This site asks an antibody to meet nonpolar patches, charged side chains and exposed backbone groups within a single footprint, spread across helices, strands and loops. The target is an SDR family NAD(P)-dependent oxidoreductase from Klebsiella pneumoniae, possibly just one domain of it, and the binder is an antibody Fv. All structures and binding changes here come from computational prediction, not measurement.

Target sequence: MARVVVITGGGTGIGAACPRLMRAAGDRVFITGRREAPLQAVADETGATALVGDAADGEVWRQRLLPAILDQTGGIDVLICSAGGQSAKADRRE

Starting heavy and light chains: VH: QVQLVESGGGVVQPGRSLRLSCAASGFTFSSANMHWIRQSPGKGLEWVAIIILKFNLDYYADSVKGRFTISRDNSKNTLYLQMNSLRAEDTAVYYCAKRPSGYSYSAVLDDVWGQGTTVTVSS VL: DIQMTQSPSTLSTSVGDRVTITCRASQSIMNLLAWYQQKPGKAPKLLIYKGDDLQSGVPSRFSGSGSGTEFTLTISSLQPDDFATYYCQQRLSGFTFGQGTKLEIK

Structure prediction before any mutation:
């Protein structure tokens, strides 16, 4: 039931609204974005975990954000891009 | 109960190799996050490597990148650290650790360390 | 690379005292900070995660506070079992530790 959800751009706009809904459903939620203050405000309100960094930068994603998330969870079930509000498959190597 | 037992430490000359083992029990090994962490009088606690076993992703501290390899054997519930081209500054007690990971914010996090194995690199 | 600086390095103190240990990160780590206790000859033991969340089985006299770059571990009334070395660790990037704070009997 609980899922691991990563929301890019989770400090503003549509990306800021999703964490509240998903935390209420019992999901473990990470929010990412370039600016710490908006992210921390959402994290404080919802209990999401804020990770400052631009997930669209492949090096930042692969080398910094991904290991930080996976160290805590062991997996990602949903990836939401705030600009489109999309879901993605769990990140797996097979 | 979760248990981790390290072995394979010893005294070696610089430039030589050692392989450390960490025998694990009491949890689902194949999906765990596992770390090697070392401790020396000069540098204190220093993170060495992580493997995210579910995805076979590994990451290393810059000080060991290219010389050390973290790996595992799921059939034996065993984590390894292959240490090549050893240097005096690699002298430390090496711990394996199961780091907490979980899908629920309400879950109690279980952070378990072994007792350590000592590596001494000296001429 | 995120550097973690603890202060003080050593603290002489007495049973019953209130103890405060600080940890400063070279850049923001949000709340991704853990505190560990280590006694001689033993592996570190997790006390606090995510800055202020107490690990199961840890006495309530331990507490954590802070976010961003400045974090504090507080022991409200020191007990004999609390004389040890304490480390902070950031879990954002590179999982680096502070250099440790040794609590000694005055």
């Amino acid at each position: 039931m609980a899922r691991v959800v990563v929301i890019t751009g989770g400090g503003t706009g549509i990306g800021a609204a999703c964490p509240r809904l998903m935390r209420a459903a019992g999901d473990r939620v990470f929010i990412t974005g370039r600016r710490e203050a908006p992210l921390q405000a959402v994290a404080d309100e919802t209990g999401a975990t804020a990770l400052v960094g631009d997930a669209a930068d492949g090096e930042v994603w692969r080398q910094r954000l991904l290991p930080a998330i996976l160290d805590q969870t062991g997996g990602i079930d949903v990836l939401i891009c705030s600009a489109g509000g999309q879901s993605a498959k769990a990140d797996r190597r097979e | 109960q979760v248990q981790l037992v390290e072995s394979g430490g010893g005294v070696v000359q610089p430039g030589r190799s050692l392989r450390l083992s960490c025998a694990a029990s009491g949890f689902t090994f194949s999906s765990a996050n596992m770390h090697w962490i070392r401790q020396s009088p000069g540098k204190g606690l220093e993170w060495v490597a992580i493997i995210i076993l579910k995805f076979n992703l590994d990451y290393y501290a810059d000080s060991v990148k290219g010389r050390f390899t973290i790996s595992r054997d799921n059939s034996k519930n065993t984590l390894y650290l292959q240490m090549n081209s050893l240097r005096a500054e690699d002298t430390a007690v090496y711990y394996c650790a199961k780091r907490p990971s979980g899908y629920s914010y309400s879950a109690v996090l279980d952070d378990v360390w072994g007792q350590g194995t000592t590596v001494t690199v000296s001429s | 690379d995120i550097q973690m600086t603890q202060s003080p390095s050593t603290l002489s103190t007495s049973v019953g005292d209130r103890v405060t240990i600080t940890c400063r990160a070279s850049q923001s780590i949000m709340n991704l900070l853990a505190w560990y206790q280590q006694k001689p000859g033993k592996a570190p033991k997790l006390l606090i995660y995510k800055g202020d969340d107490l690990q199961s089985g840890v006495p309530s006299r331990f507490s954590g506070s802070g976010s961003g770059t400045e974090f504090t571990l507080t022991i409200s009334s020191l007990q004999p079992d609390d004389f040890a070395t304490y480390y902070c660790q950031q879990r954002l990037s590179g999982f680096t530790f502070g250099q440790g704070t040794k609590l000694e009997i005055k």

Numbering is sequential along each chain. Antibody residues are marked heavy or light, and all others belong to the target. Each variant is built on and compared with the reference, the best design so far.

The first variant carries light p.Ser28Arg in CDR-L1, where serine hydrogen-bonds to Glu36. Predicted binding is essentially unchanged, and the starting design remains the reference. The arginine forms a salt bridge with Glu36, but the costs of shedding water and immobilizing a long side chain may cancel the gain.

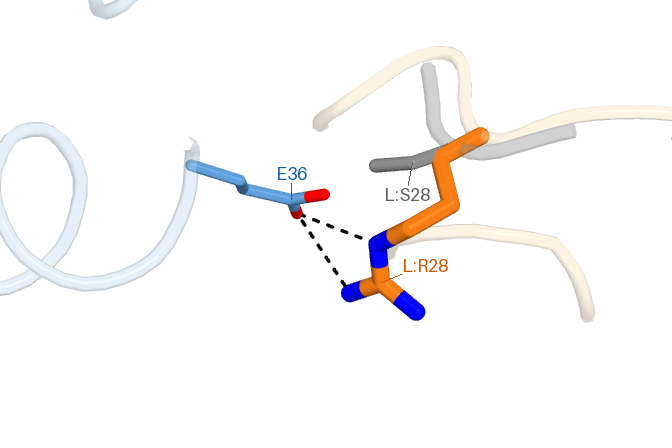
Light p.Ser28Arg beside Glu36, with the old side chain in gray, the new one in orange and target residues in blue. Dashes in these pictures mark polar contacts in a single prediction; the discussion ignores those that don't recur across predictions.

Heavy p.Phe55Leu replaces a CDR-H2 ring that rests against Leu70 and Gly75. The replacement is computed to be neutral and is not kept. Leucine retains only the Leu70 contact, suggesting that touching Gly75 contributes little by itself.

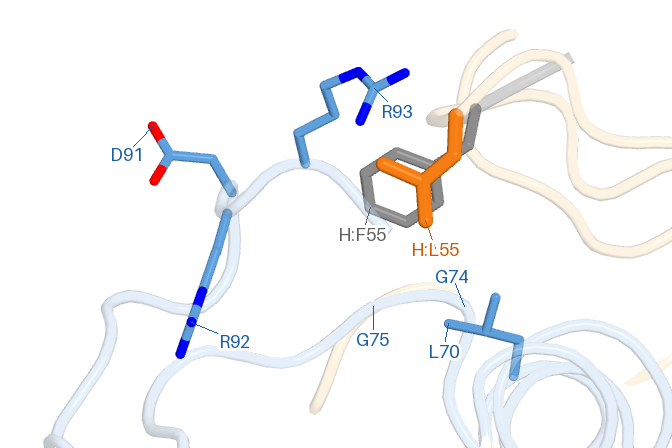
Heavy p.Phe55Leu near Leu70, Gly74 and Gly75.

The next variant combines heavy p.Asn56Gly, p.Leu57Tyr and p.Tyr103Phe. Heavy Asn56 has no stable contact, heavy Leu57 grazes Leu66 and Leu70, and heavy Tyr103, in CDR-H3, lies against Arg3, Val4 and Asp77. The variant is predicted to bind worse and is dropped. Its placement on the target is too uncertain for contacts to explain why.

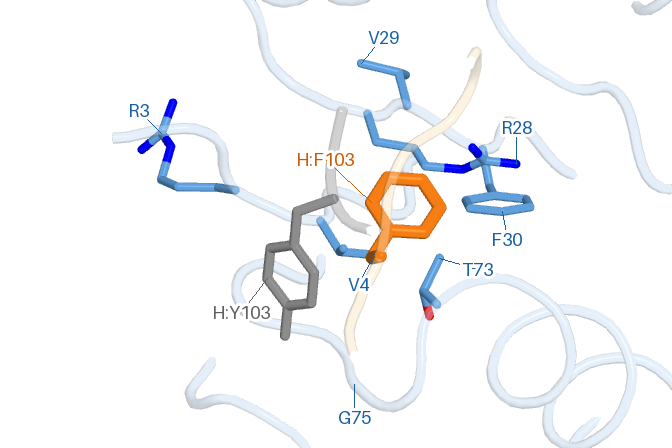
Heavy p.Tyr103Phe overlaid on the reference pose, near Arg3, Val4 and Arg28.

Heavy p.Asn33Phe and p.Tyr59Met accompany light p.Met30Ile. Heavy Asn33, in CDR-H1, hydrogen-bonds to the backbone of Leu70 and Asp71; heavy Tyr59 bonds to the Arg62 backbone and covers Pro67; light Met30 touches Ala50 and Val52. The set is computed to be unfavorable and is discarded. Again no reliable binding mode emerges, although neither new heavy-chain side chain could reproduce the original hydrogen bonds.

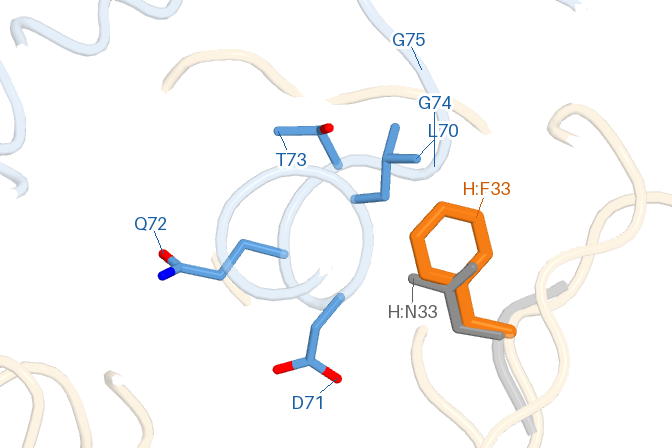
Heavy p.Asn33Phe overlaid on the reference pose, near Leu70 and Asp71.

Heavy p.Phe55Tyr adds a hydroxyl to the ring contacting Leu70 and Gly75. This is predicted to improve binding, and the variant becomes the reference. Tyrosine preserves both contacts and hydrogen-bonds to the Ile76 backbone, while heavy Asn33 loses its bond to Asp71. Since leucine makes no difference here, the benefit probably comes from the added polar group.

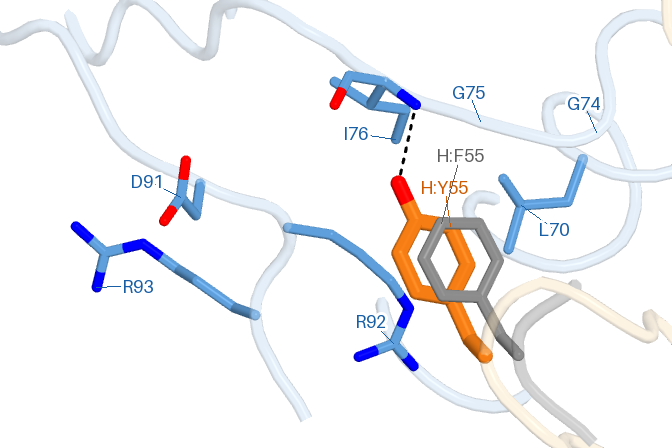
Heavy p.Phe55Tyr near Leu70, Gly75 and Ile76.

Heavy p.Tyr103Arg is paired with light p.Met30Gln. The tyrosine now contacts Val4, Gly75 and Asp77, and the methionine spans Ala50, Leu51 and Val52. The pair is computed to be favorable, and both are carried forward. Arginine stays against Val4 and forms a salt bridge with Asp77, while glutamine hydrogen-bonds to the Ala50 backbone. Light Leu92 takes over the Leu51 contact from light Leu32, and light Ser28 loses its Glu36 bond. Better polar pairing is a plausible cause, though the two contributions cannot be separated.

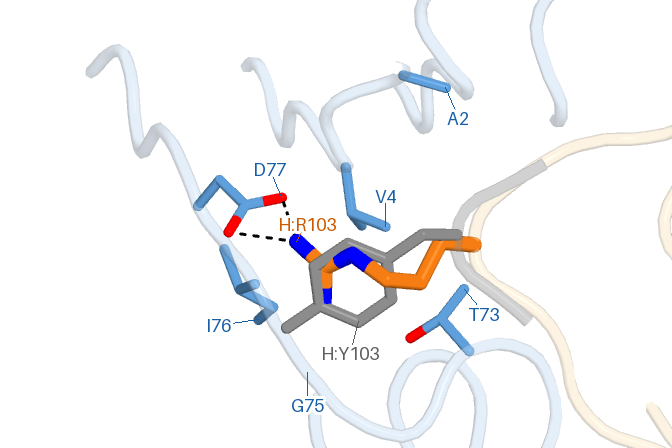
Heavy p.Tyr103Arg near Val4 and Asp77.

Heavy p.Asn33Tyr and light p.Ser93Trp replace an asparagine again bonded to the Leu70 and Asp71 backbone and a CDR-L3 serine that skims Arg64. The variant is predicted to bind far worse and is set aside. Tyrosine contacts Leu70 and Asp71 and bonds to the Gly74 backbone, while tryptophan reaches Val52, Arg64 and Leu65. However, the antibody shifts, losing heavy-chain contacts with Gly75, Thr73 and Arg28. The added bulk may not fit the original orientation.

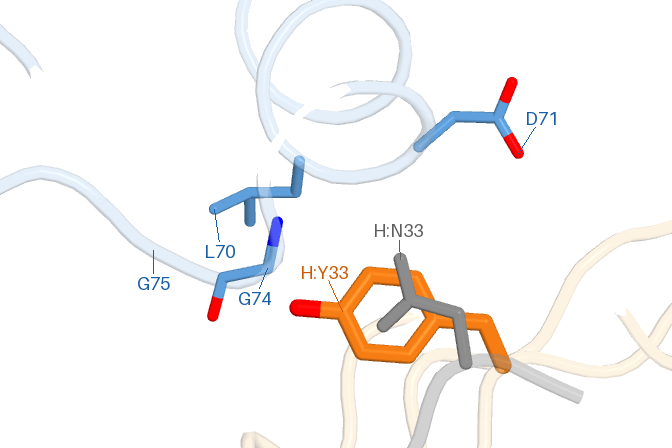
Heavy p.Asn33Tyr near Leu70, Asp71 and Gly74.

Heavy p.Ser101Phe enlarges a CDR-H3 residue touching Gln72 and Thr73. Predicted binding stays about level, so the reference stands. The ring extends the contact to Gly74 and heavy Arg99 meets Asp71, without evident benefit.

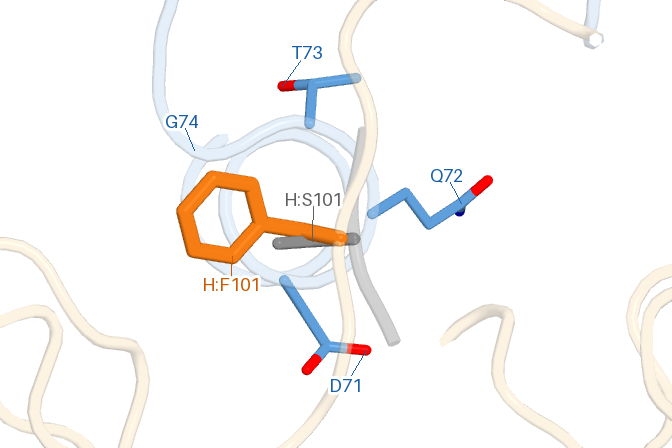
Heavy p.Ser101Phe near Gln72, Thr73 and Gly74.

Light p.Leu32Phe, p.Gly94Leu and p.Phe95Asn are introduced together. Light Leu32 contacts Gln72, light Gly94 has no lasting partner, and light Phe95 lies against Asp71. The variant is predicted to bind better and becomes the reference. The new phenylalanine spans Thr49 and Gln72, the leucine covers Pro67 and Asp71, and the asparagine only brushes Asp71. Added packing plausibly outweighs the loss of heavy Tyr59's bond to Arg62, although no single replacement can be credited.

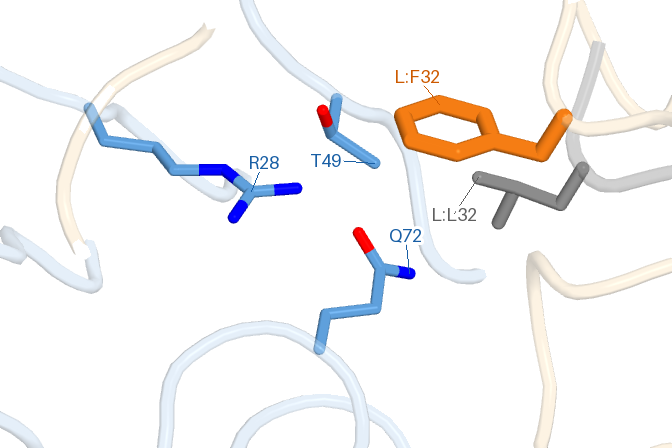
Light p.Leu32Phe near Arg28, Thr49 and Gln72.

Heavy p.Asn33Lys and p.Tyr59Leu alter the residue bonded to the Leu70 and Asp71 backbone and the ring on Pro67. They are computed to be strongly unfavorable, and neither is kept. Lysine keeps the Asp71 backbone bond but not that to Leu70, and makes no salt bridge; leucine touches Gln63 and Pro67. Backbone hydrogen bonds also disappear from heavy Gly102 to Arg28 and Gln72, and from light Arg91 to Gln72, suggesting that the disturbance spreads to neighboring loops.

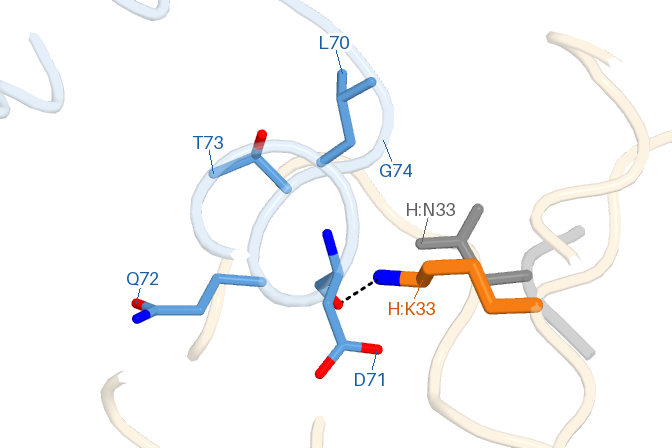
Heavy p.Asn33Lys near Leu70, Asp71 and Gln72.

Heavy p.Ile52Leu, at a contact with Leu70, is combined with light p.Leu94Ala, at the contact with Pro67 and Asp71. The pair is predicted to impair binding and is dropped. Heavy Leu52 still meets Leu70, whereas alanine no longer holds onto the target. That lost packing is the likelier cause, and new hydrogen bonds from heavy Tyr55 to Gly74 and light Asn95 to Asp71 apparently do not compensate.

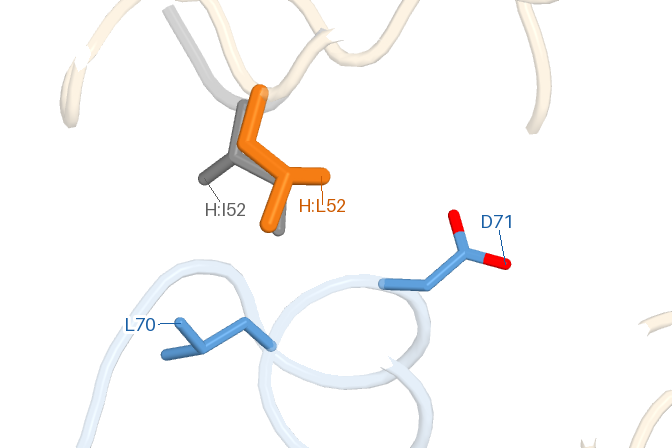
Heavy p.Ile52Leu near Leu70 and Asp71.

Heavy p.Ser101Phe is tested on the current reference, where serine contacts only Gln72. This time it is computed to be favorable and is carried forward. The ring lies over Thr73 and Gly74, both now beyond the serine's reach. The intervening light-chain replacements may have adjusted the fit, showing that a replacement's predicted value can depend on its background.

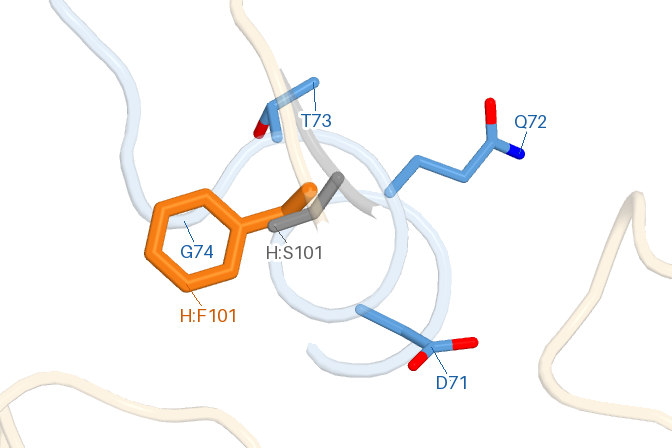
Heavy p.Ser101Phe beside Asp71, Gln72, Thr73 and Gly74.

Heavy p.Tyr59Val and p.Phe101Met join light p.Leu94Tyr. The old residues cover, respectively, Pro67, Thr73 with Gly74, and Pro67 with Asp71. The variant is predicted to bind worse and is not retained. Valine and methionine preserve their positions' contacts, but light Tyr94 turns toward Gln63 and Arg64. Heavy Arg99 loses a salt bridge with Asp71 and light Gln30 a bond to Ala48. These losses and thinner coverage of Pro67 may all contribute.

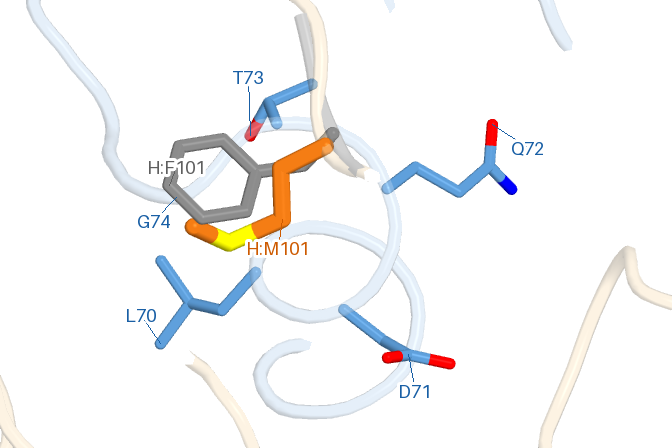
Heavy p.Phe101Met near Gln72, Thr73 and Gly74.

Light p.Gln30Arg and p.Leu92Ile replace a glutamine bonded to the Ala48 and Ala50 backbone and a leucine resting on Leu51. Together they are predicted to impair binding severely, and the reference is unchanged. Arginine bonds to Gly47, Ala48 and Thr49, isoleucine moves to Thr49, and heavy Tyr105 parts from Arg23. Releasing Ala50 and Leu51 probably costs more than the new contacts return.

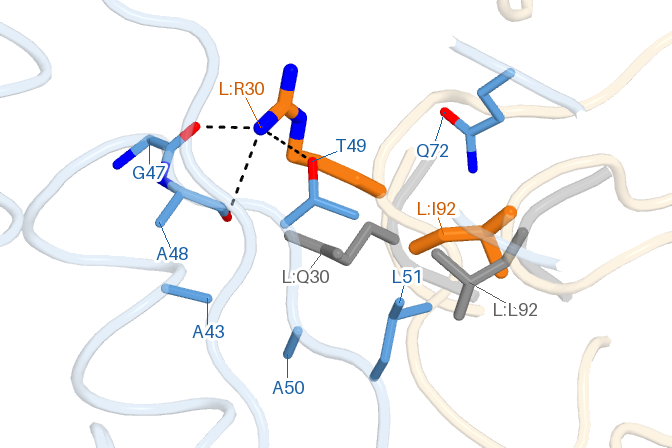
Light p.Gln30Arg and p.Leu92Ile along Gly47 to Leu51.

Heavy p.Tyr55Asn, p.Leu57Glu and p.Phe101Ser follow. Heavy Tyr55 now hydrogen-bonds to Arg93, heavy Leu57 lightly touches Leu70, and heavy Phe101 covers Thr73 and Gly74. The combination is computed to be unfavorable and is discarded. Asparagine and glutamate make only glancing contacts, serine meets Gln72 and Thr73, and the links from heavy Arg99 to Asp71 and heavy Tyr105 to Gly47 are lost. Removing the rings, each favorable when introduced alone, probably accounts for some of the decline.

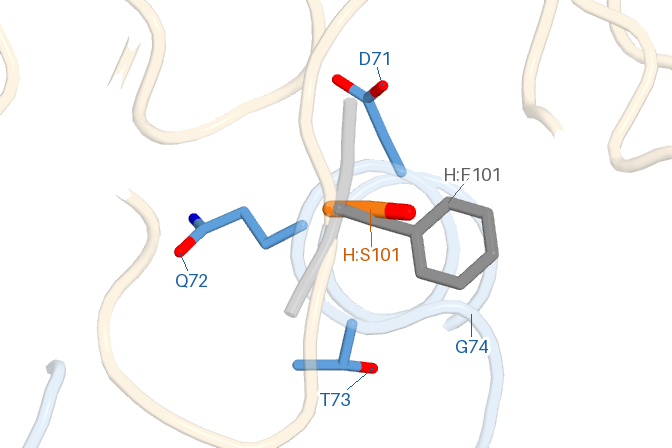
Heavy p.Phe101Ser near Gln72, Thr73 and Gly74.

Heavy p.Tyr59Val and light p.Leu92Tyr change residues lying against Pro67 and Leu51, respectively. The variant is predicted to bind worse and is dropped. Valine still touches Pro67, while tyrosine leaves Leu51 for Thr49 and Ala50. It bonds to the Ala50 backbone as light Gln30 loses that bond, and light Ser28 loses a backbone bond to Glu36. The tyrosine may simply displace an existing partner while giving up nonpolar contact.

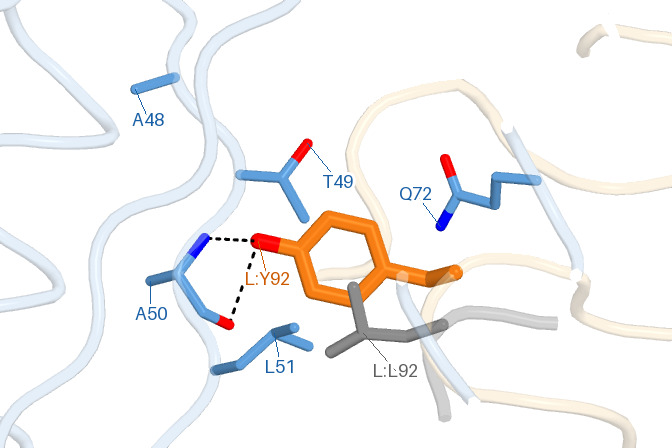
Light p.Leu92Tyr near Thr49, Ala50 and Leu51.

Heavy p.Phe101Ala is combined with light p.Gln30Leu and p.Leu94Glu. The old residues engage, respectively, Thr73 and Gly74, the Ala48 and Ala50 backbone, and Pro67 and Asp71. The set is predicted to impair binding and is not kept. Alanine and leucine hardly reach the target, and glutamate finds no stable partner, perhaps because Asp71 repels it. Light Arg91 replaces heavy Arg99 in the Asp71 salt bridge, and light Leu92 leaves Leu51. Lost packing and hydrogen bonds likely share responsibility.

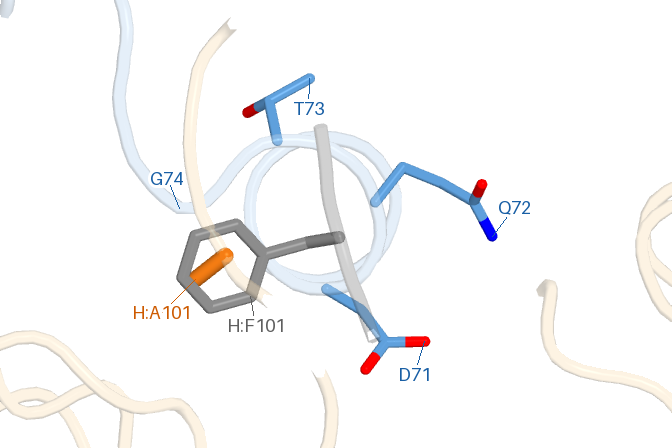
Heavy p.Phe101Ala near Thr73 and Gly74.

The best design overall carries heavy p.Phe55Tyr, p.Ser101Phe and p.Tyr103Arg with light p.Met30Gln, p.Leu32Phe, p.Gly94Leu and p.Phe95Asn. It is predicted to bind far better than the starting design, with moderate confidence in the modelled interface.

Final heavy and light chains: VH: QVQLVESGGGVVQPGRSLRLSCAASGFTFSSANMHWIRQSPGKGLEWVAIIILKYNLDYYADSVKGRFTISRDNSKNTLYLQMNSLRAEDTAVYYCAKRPFGRSYSAVLDDVWGQGTTVTVSS VL: DIQMTQSPSTLSTSVGDRVTITCRASQSIQNFLAWYQQKPGKAPKLLIYKGDDLQSGVPSRFSGSGSGTEFTLTISSLQPDDFATYYCQQRLSLNTFGQGTKLEIK

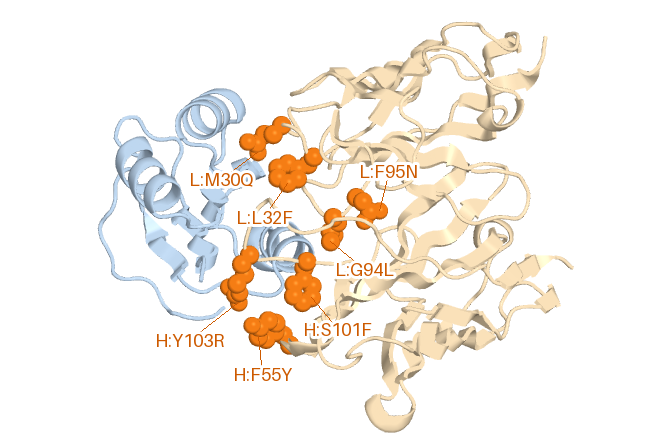
The final complex, with the target in pale blue, the antibody in pale orange and side chains that differ from the start as orange spheres.

The predictions favor a binder centered on the target's Pro67 to Gly74 stretch. Asp71 takes polar and positive partners in heavy His35 and Arg99, and compact heavy Asn33 bonds to the adjoining backbone. Around them, heavy Ile52 covers Leu70, heavy Tyr59 and light Leu94 cover Pro67, heavy Phe101 covers Thr73 and Gly74, and light Phe32 spans Thr49 and Gln72. Farther out, the favored choices are a hydroxyl-bearing ring at heavy 55, a positive side chain at heavy 103 facing Asp77, a neutral amide at light 30 for the Ala48 and Ala50 backbone, and leucine at light 92 against Leu51.

Only the replacements at heavy 55 and 101 are shown to help in isolation, the latter depending on background, so the other preferences are more tentative. With that caveat, the predictions argue against enlarging heavy Asn33, replacing heavy Tyr59 with a nonaromatic residue, or exchanging light Gln30, Leu92 or Leu94 for side chains that abandon their partners. An added salt bridge to Glu36 brings no predicted gain.